Q: A tryptophan sits in one strand of the target, an inclusion body family protein from Xenorhabdus bovienii, and a 63-residue minibinder rests a proline against it.

Target: MKVDAPTFIPGINPYIHMLAQPMYVEKNQGGSDLAIKAKNGDLIRWRGITLSKDSEYSAALLKFRPISLDTNQFFSPPVVNTIHSYVPVLKVDGPIVNPALLDVDLQSTANYHWEIMIKNMPRPGQSATENYTFTVGIYENGLLKGYVYWDPAIILDSTTK

Starting binder: MITLEDFRKNLFYVVIYPYVYRRDDDDDDDDEEEEYEKDEKILYKQLKKLLRKLIKKYNKELQ

A model of the two together, with the target as the first chain:
Amino acid sequence: MKVDAPTFIPGINPYIHMLAQPMYVEKNQGGSDLAIKAKNGDLIRWRGITLSKDSEYSAALLKFRPISLDTNQFFSPPVVNTIHSYVPVLKVDGPIVNPALLDVDLQSTANYHWEIMIKNMPRPGQSATENYTFTVGIYENGLLKGYVYWDPAIILDSTTK
Amino acid sequence: MITLEDFRKNLFYVVIYPYVYRRDDDDDDDDEEEEYEKDEKILYKQLKKLLRKLIKKYNKELQ
Repeated sequence: MKVDAPTFIPGINPYIHMLAQPMYVEKNQGGSDLAIKAKNGDLIRWRGITLSKDSEYSAALLKFRPISLDTNQFFSPPVVNTIHSYVPVLKVDGPIVNPALLDVDLQSTANYHWEIMIKNMPRPGQSATENYTFTVGIYENGLLKGYVYWDPAIILDSTTK
Repeated sequence: MITLEDFRKNLFYVVIYPYVYRRDDDDDDDDEEEEYEKDEKILYKQLKKLLRKLIKKYNKELQ
């Protein structure tokens, strides 16, 4: 019997939370439809984490796409950058609970972020709300089980002082 | 196959951090490090506030 193919999961917005530095937030901090403000030359980088009760759920940011054709004029092509960090992992080999004998390994862990640069702005006196989407893969025990997407926004404001 | 009910049962949340990196016209390298530390502290406070909301929601589901 063939394993069911991953499908898009509707109605997911209550489980998506976006956070940016408060100074760049236009609206919807902590929600799925976060709108951030940006200017020419800004770099924007996205990373994600998951929270779950007792299961091995995880998520990966699989694709960034501007929704409007006009946004190709404002954004650099999106790229994924690999980053590495060392995280401590306890060396546990059975029920030894003497704290003086516990040790850690430092494991090199690959991670990533998606990145764009704002390369252009609307004409003077104009403002643009640039919706984009991320497609996020949802994994259970390392197996891709579904996809979610939503459309947050980047505000590009050329209505000067 | 994973469904919306699985998210609810497992209290599974996805948190995404768009981080803006901006250069100032009169930027100083020393000021950049101090500004970065401020941004991390502010983001930590926002994450903590989000976690409190999620914990409250989780406790409500247990009742």

What surrounds that contact?

A: That is target W46 and binder P18. The binder's strand pairs with target strands along both edges, and its two helices lie against nearby surfaces. All structures and outcomes here are computed predictions, not measurements.

Q: Say we put Y17->L into the binder. Gain, loss, or no real change in binding?

A: A predicted gain, making this the current lead. The strand position keeps its contact with target L19 and its backbone hydrogen bond to R47, and now reaches target I49. Leucine probably fits those aliphatic neighbours better than a bulky ring. Binder E40 also gains a salt bridge to target R47.

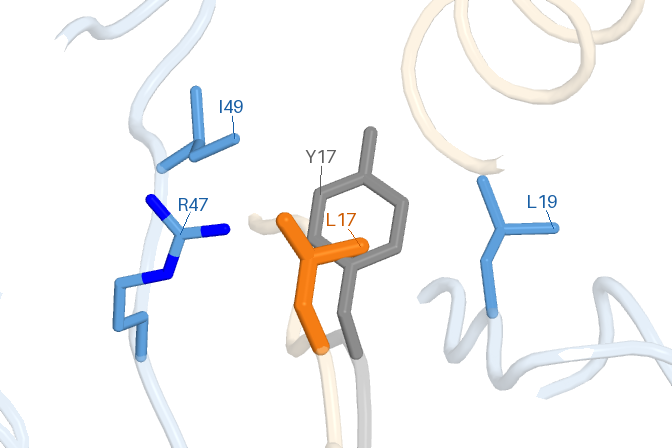
Y17->L beside target L19, R47 and I49, with the old side chain gray, the new one orange and target residues blue. In every panel, a dashed line is a polar contact in that particular model; some don't hold up in repeat predictions, and the text doesn't count them.

Q: Imagine the current lead with F12->N/D39->L. How would its affinity compare?

A: Far lower, as modelled. Loop residue F12 lay against target T50, Y57, S58 and I138, while D39, in the second helix, grazed target Q21. The mutant has no reliable placement, so contacts cannot show which swap is responsible.

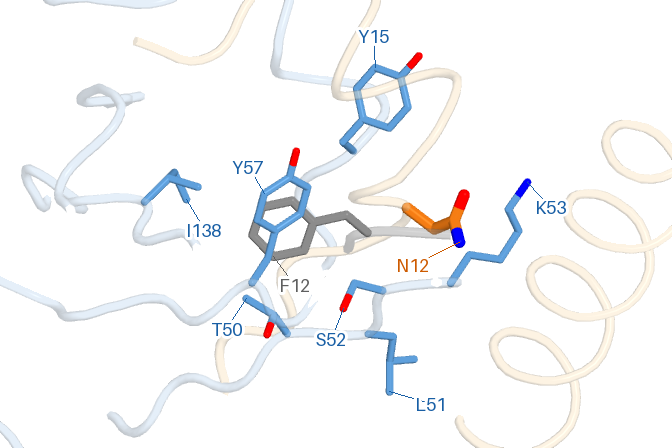
F12->N near target T50, Y57 and I138.

Q: Pick the word for D6->K/L43->P: stronger or weaker?

A: Much weaker, by prediction. D6 brushed target Y57 and L43 rested on target A20, but now no dependable complex emerges. Proline may disrupt the second helix, though the charge reversal could also matter.

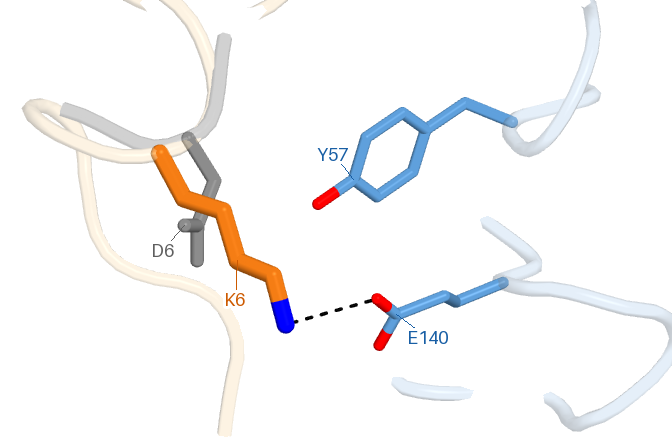
D6->K near target Y57 and E140.

Q: Does Y13->R/R52->F bring a gain or a loss?

A: A computed loss. R13 keeps the tyrosine's strand contacts, adding packing with target L51 and a hydrogen bond to target H17. Helix position 52 gives up a faint touch on target P99. The E40 salt bridge and L17's contact with target I49 also go, which may outweigh the additions.

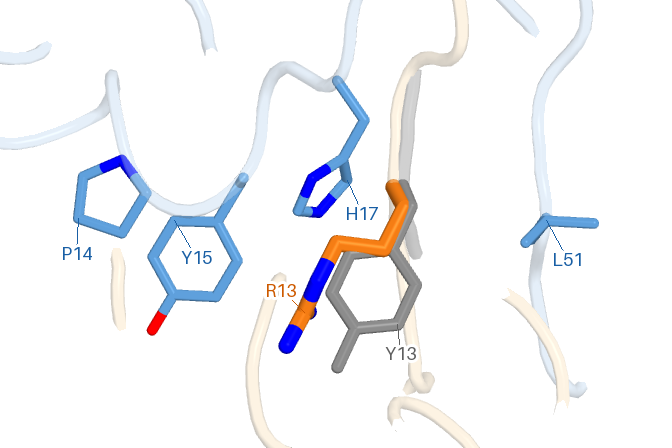
Y13->R beside target Y15, H17 and L51.

Q: How would affinity compare with F7->V/Y19->L?

A: It is predicted to be lower. In the first helix, F7 spanned target I9, I12, Y15 and I138, whereas valine reaches only I12 and Y15. Strand position 19 keeps its contacts, so the missing phenyl ring is the likelier cause, though it is not isolated.

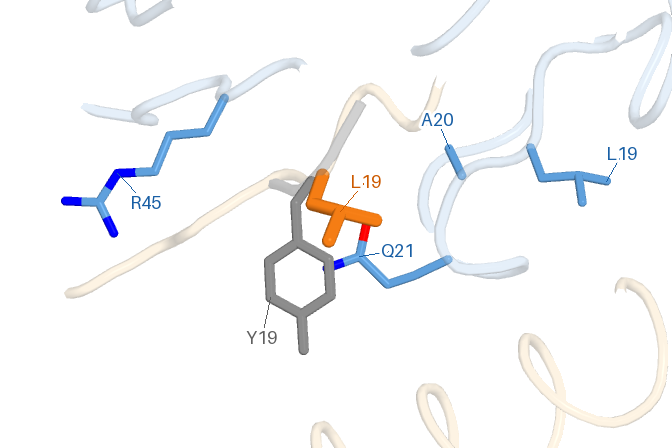
Binder Y19->L near target Q21 and R45.

Q: Stronger or weaker with Y13->H/P18->Q?

A: Stronger in the model, and both swaps join the current lead. P18 touched target M18, L34 and W46. Glutamine, which has the backbone NH that proline lacks, pairs with target L19, lies against I36, I44 and W46, and hydrogen-bonds to Y132. Binder H13 adds the same contacts arginine did, so better strand pairing at 18 is a plausible but unproven explanation.

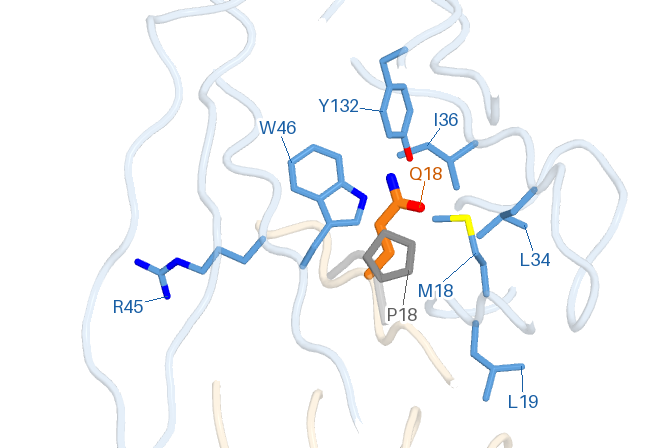
P18->Q among target L19, I36, W46 and Y132.

Q: Say we introduce F12->N/Y19->H. Gain or loss?

A: No real change is predicted, so neither is kept. Of the phenylalanine's partners, N12 retains only target Y57. H19 keeps its backbone bond to target R45 but loses the hydrogen bond to R47. The contacts don't explain why this costs so little.

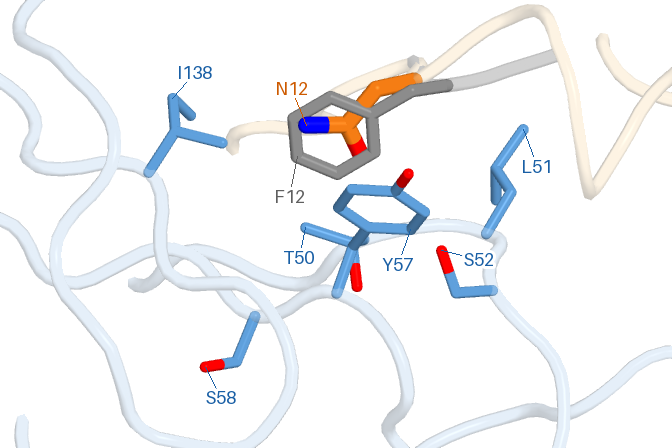
F12->N beside target T50, S52, Y57, S58 and I138.

Q: Imagine a mutant differing only by L4->H/R8->L. What of its affinity?

A: Lower, as computed. L4 covered target G11, I12 and Y15, and R8 skimmed that same tyrosine. Neither replacement holds a steady contact, suggesting a looser first helix.

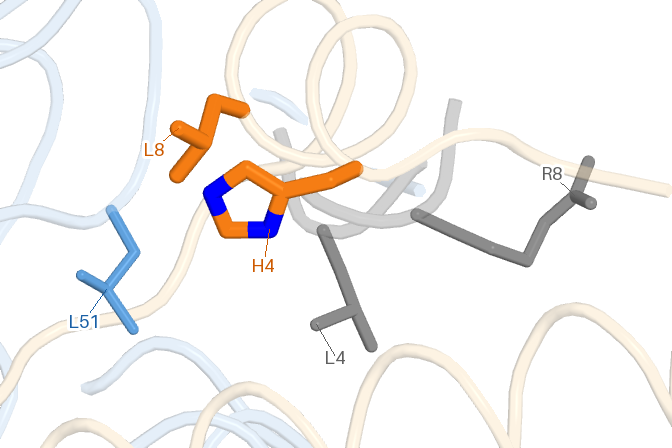
L4->H/R8->L with target L51, the old binder laid onto the new pose.

Q: Which word fits L4->P/L11->F, stronger or weaker?

A: Stronger, by prediction, and this becomes the current lead. P4 keeps target G11 and I12, while binder R8 settles onto target Y15. Proline is often tolerated near a helix's start. In the loop, F11 only grazes target L51, S52 and K53, as leucine did, so the source of the gain is unclear.

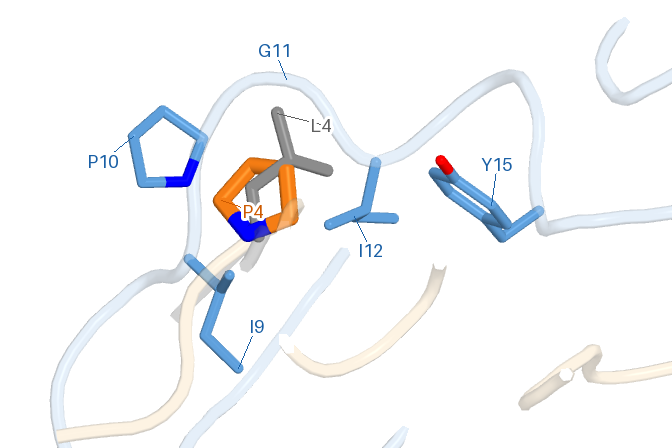
L4->P near target G11, I12 and Y15.

Q: Any gain or loss from R8->H alone?

A: No real change in the model, and R8 stays. Histidine leans on target Y15 as arginine did, perhaps because both offer a flat group to its ring.

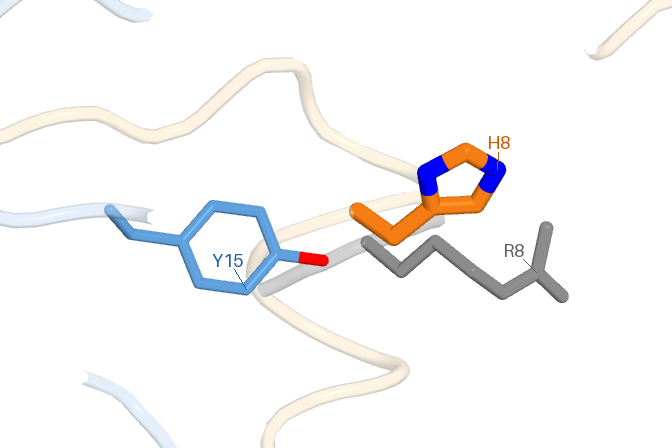
R8->H beside target Y15.

Q: Where would Q18->M/R22->Y leave affinity?

A: Roughly unchanged, as predicted, so the current lead stands. Methionine keeps the backbone bond to target L19 and the packing against I36 and W46, without bonding to Y132. Loop position 22 loses its salt bridge to target D42. Neither polar side-chain contact seems essential, unless the swaps offset each other.

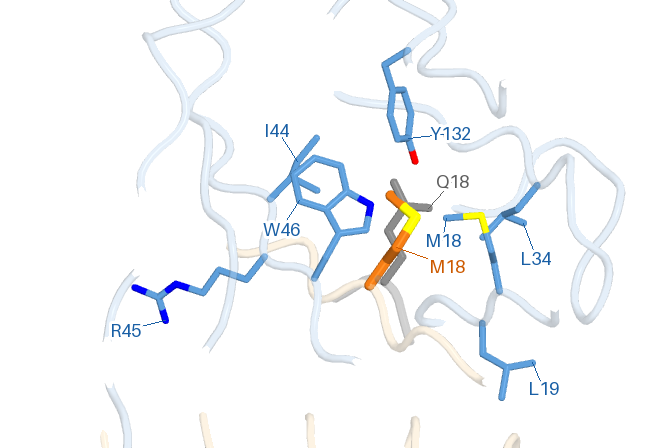
Binder Q18->M among target M18, L19, W46 and Y132.

Q: Is R8->I/F11->L stronger or weaker?

A: Far weaker in the prediction. I8 still meets target Y15, and L11 rests on target K53. Binder P4 loses target I12 and binder F7 loses target I138, hinting at a shifted first helix, but that hardly explains so large a drop.

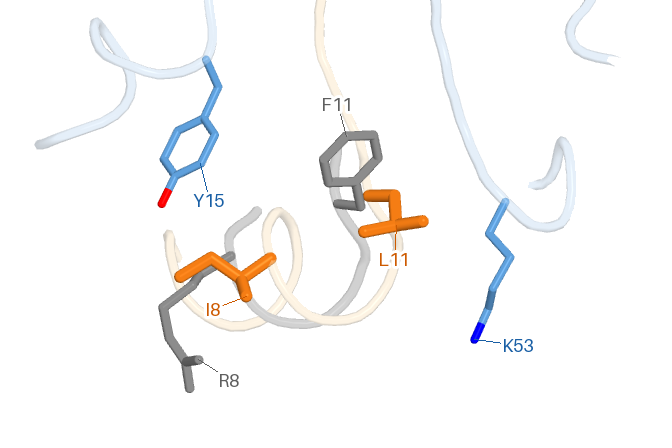
R8->I/F11->L beside target Y15 and K53.

Q: Say we build in Y21->F/D39->V. Gain, loss, or neither?

A: A modelled gain, and both are carried forward. At the strand's end, F21 keeps the tyrosine's contacts with target L43 and R45. V39 sits against target Q21, which aspartate scarcely reached, and binder Y44 gains hydrogen bonds to target R47 and the Y86 backbone. Shedding polar groups may ease packing, but neither swap can be credited alone.

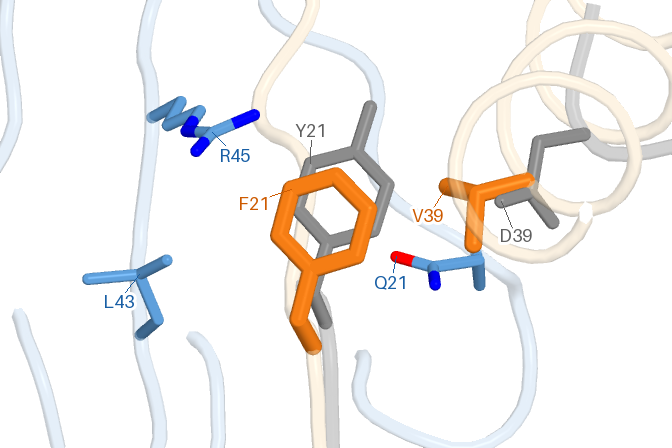
Y21->F/D39->V near target Q21, L43 and R45.

Q: How does affinity compare for N10->S/Y36->N?

A: Comparable, as computed, and neither is adopted. S10 keeps its hold on target K53 and Y57 and adds hydrogen bonds to S52 and D54. Helix position 36 loses only glancing contacts. The new bonds may merely replace bonds to water.

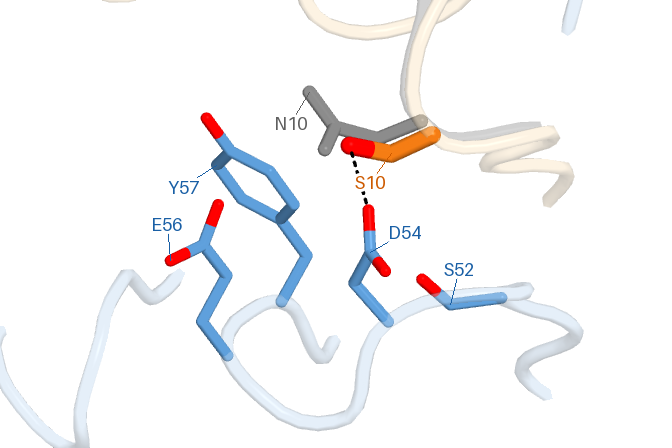
N10->S beside target S52, D54 and Y57.

Q: And F12->L/I16->V, stronger or weaker?

A: About equal by prediction, leaving the current lead in place. V16 preserves the backbone bonds to target H17 and L19 and the packing against M18, W46, L61 and W150, so a smaller branched residue apparently suffices. Binder L12 keeps target Y57 and trades T50, S58 and I138 for S52.

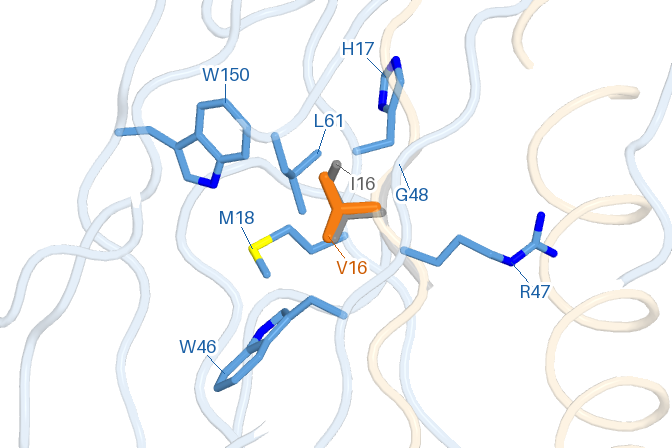
I16->V among target M18, W46, L61 and W150.

Q: Would Q46->E/L51->R mean a gain or a loss?

A: No real change is expected, and neither is kept. In the second helix, similarly shaped glutamate retains glutamine's contacts with target L19 and P22 and its hydrogen bond to Q29. Binder position 51 hardly reaches the target either way.

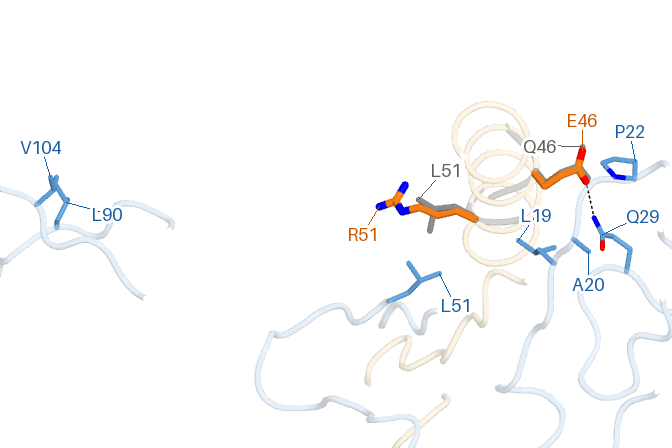
Binder Q46->E/L51->R near target L19, P22, Q29 and L51.

Q: Which design comes out best overall?

A: The one carrying L4->P/L11->F/Y13->H/Y17->L/P18->Q/Y21->F/D39->V. It is predicted to bind far better than the start, with a confidently modelled interface.

Final binder: MITPEDFRKNFFHVVILQYVFRRDDDDDDDDEEEEYEKVEKILYKQLKKLLRKLIKKYNKELQ

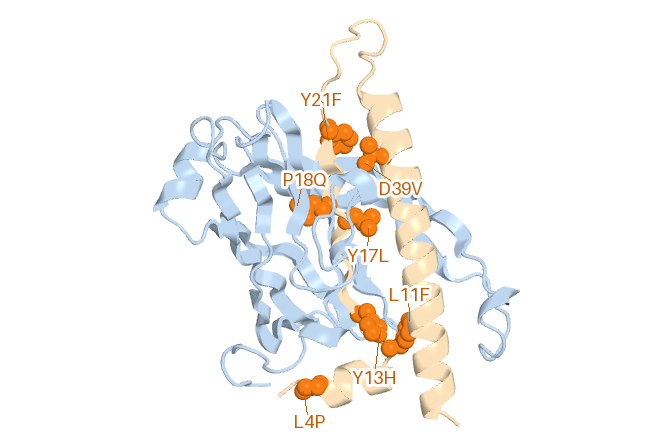
The final complex, with the target pale blue, the binder pale orange and side chains that differ from the start as orange spheres.

Q: So what does this target want from a binder?

A: The predictions favor a strand at binder positions 13 to 21 whose backbone bonds along both edges. They favor a branched hydrophobic residue at 16 against target W46 and W150, leucine at 17, and glutamine or methionine at 18. Histidine at 13 and phenylalanine at 21 suit it too, though each arrives with another swap.

Around the strand, they favor binder P4 and F7 over the patch near target I12, arginine or histidine at 8, phenylalanine at 11 and valine at 39. Binder positions 10, 12, 22 and 46 appear more forgiving. On the evidence of paired swaps, avoid shrinking F7, losing the first helix's contacts, combining isoleucine at 8 with leucine at 11, or putting proline inside the second helix.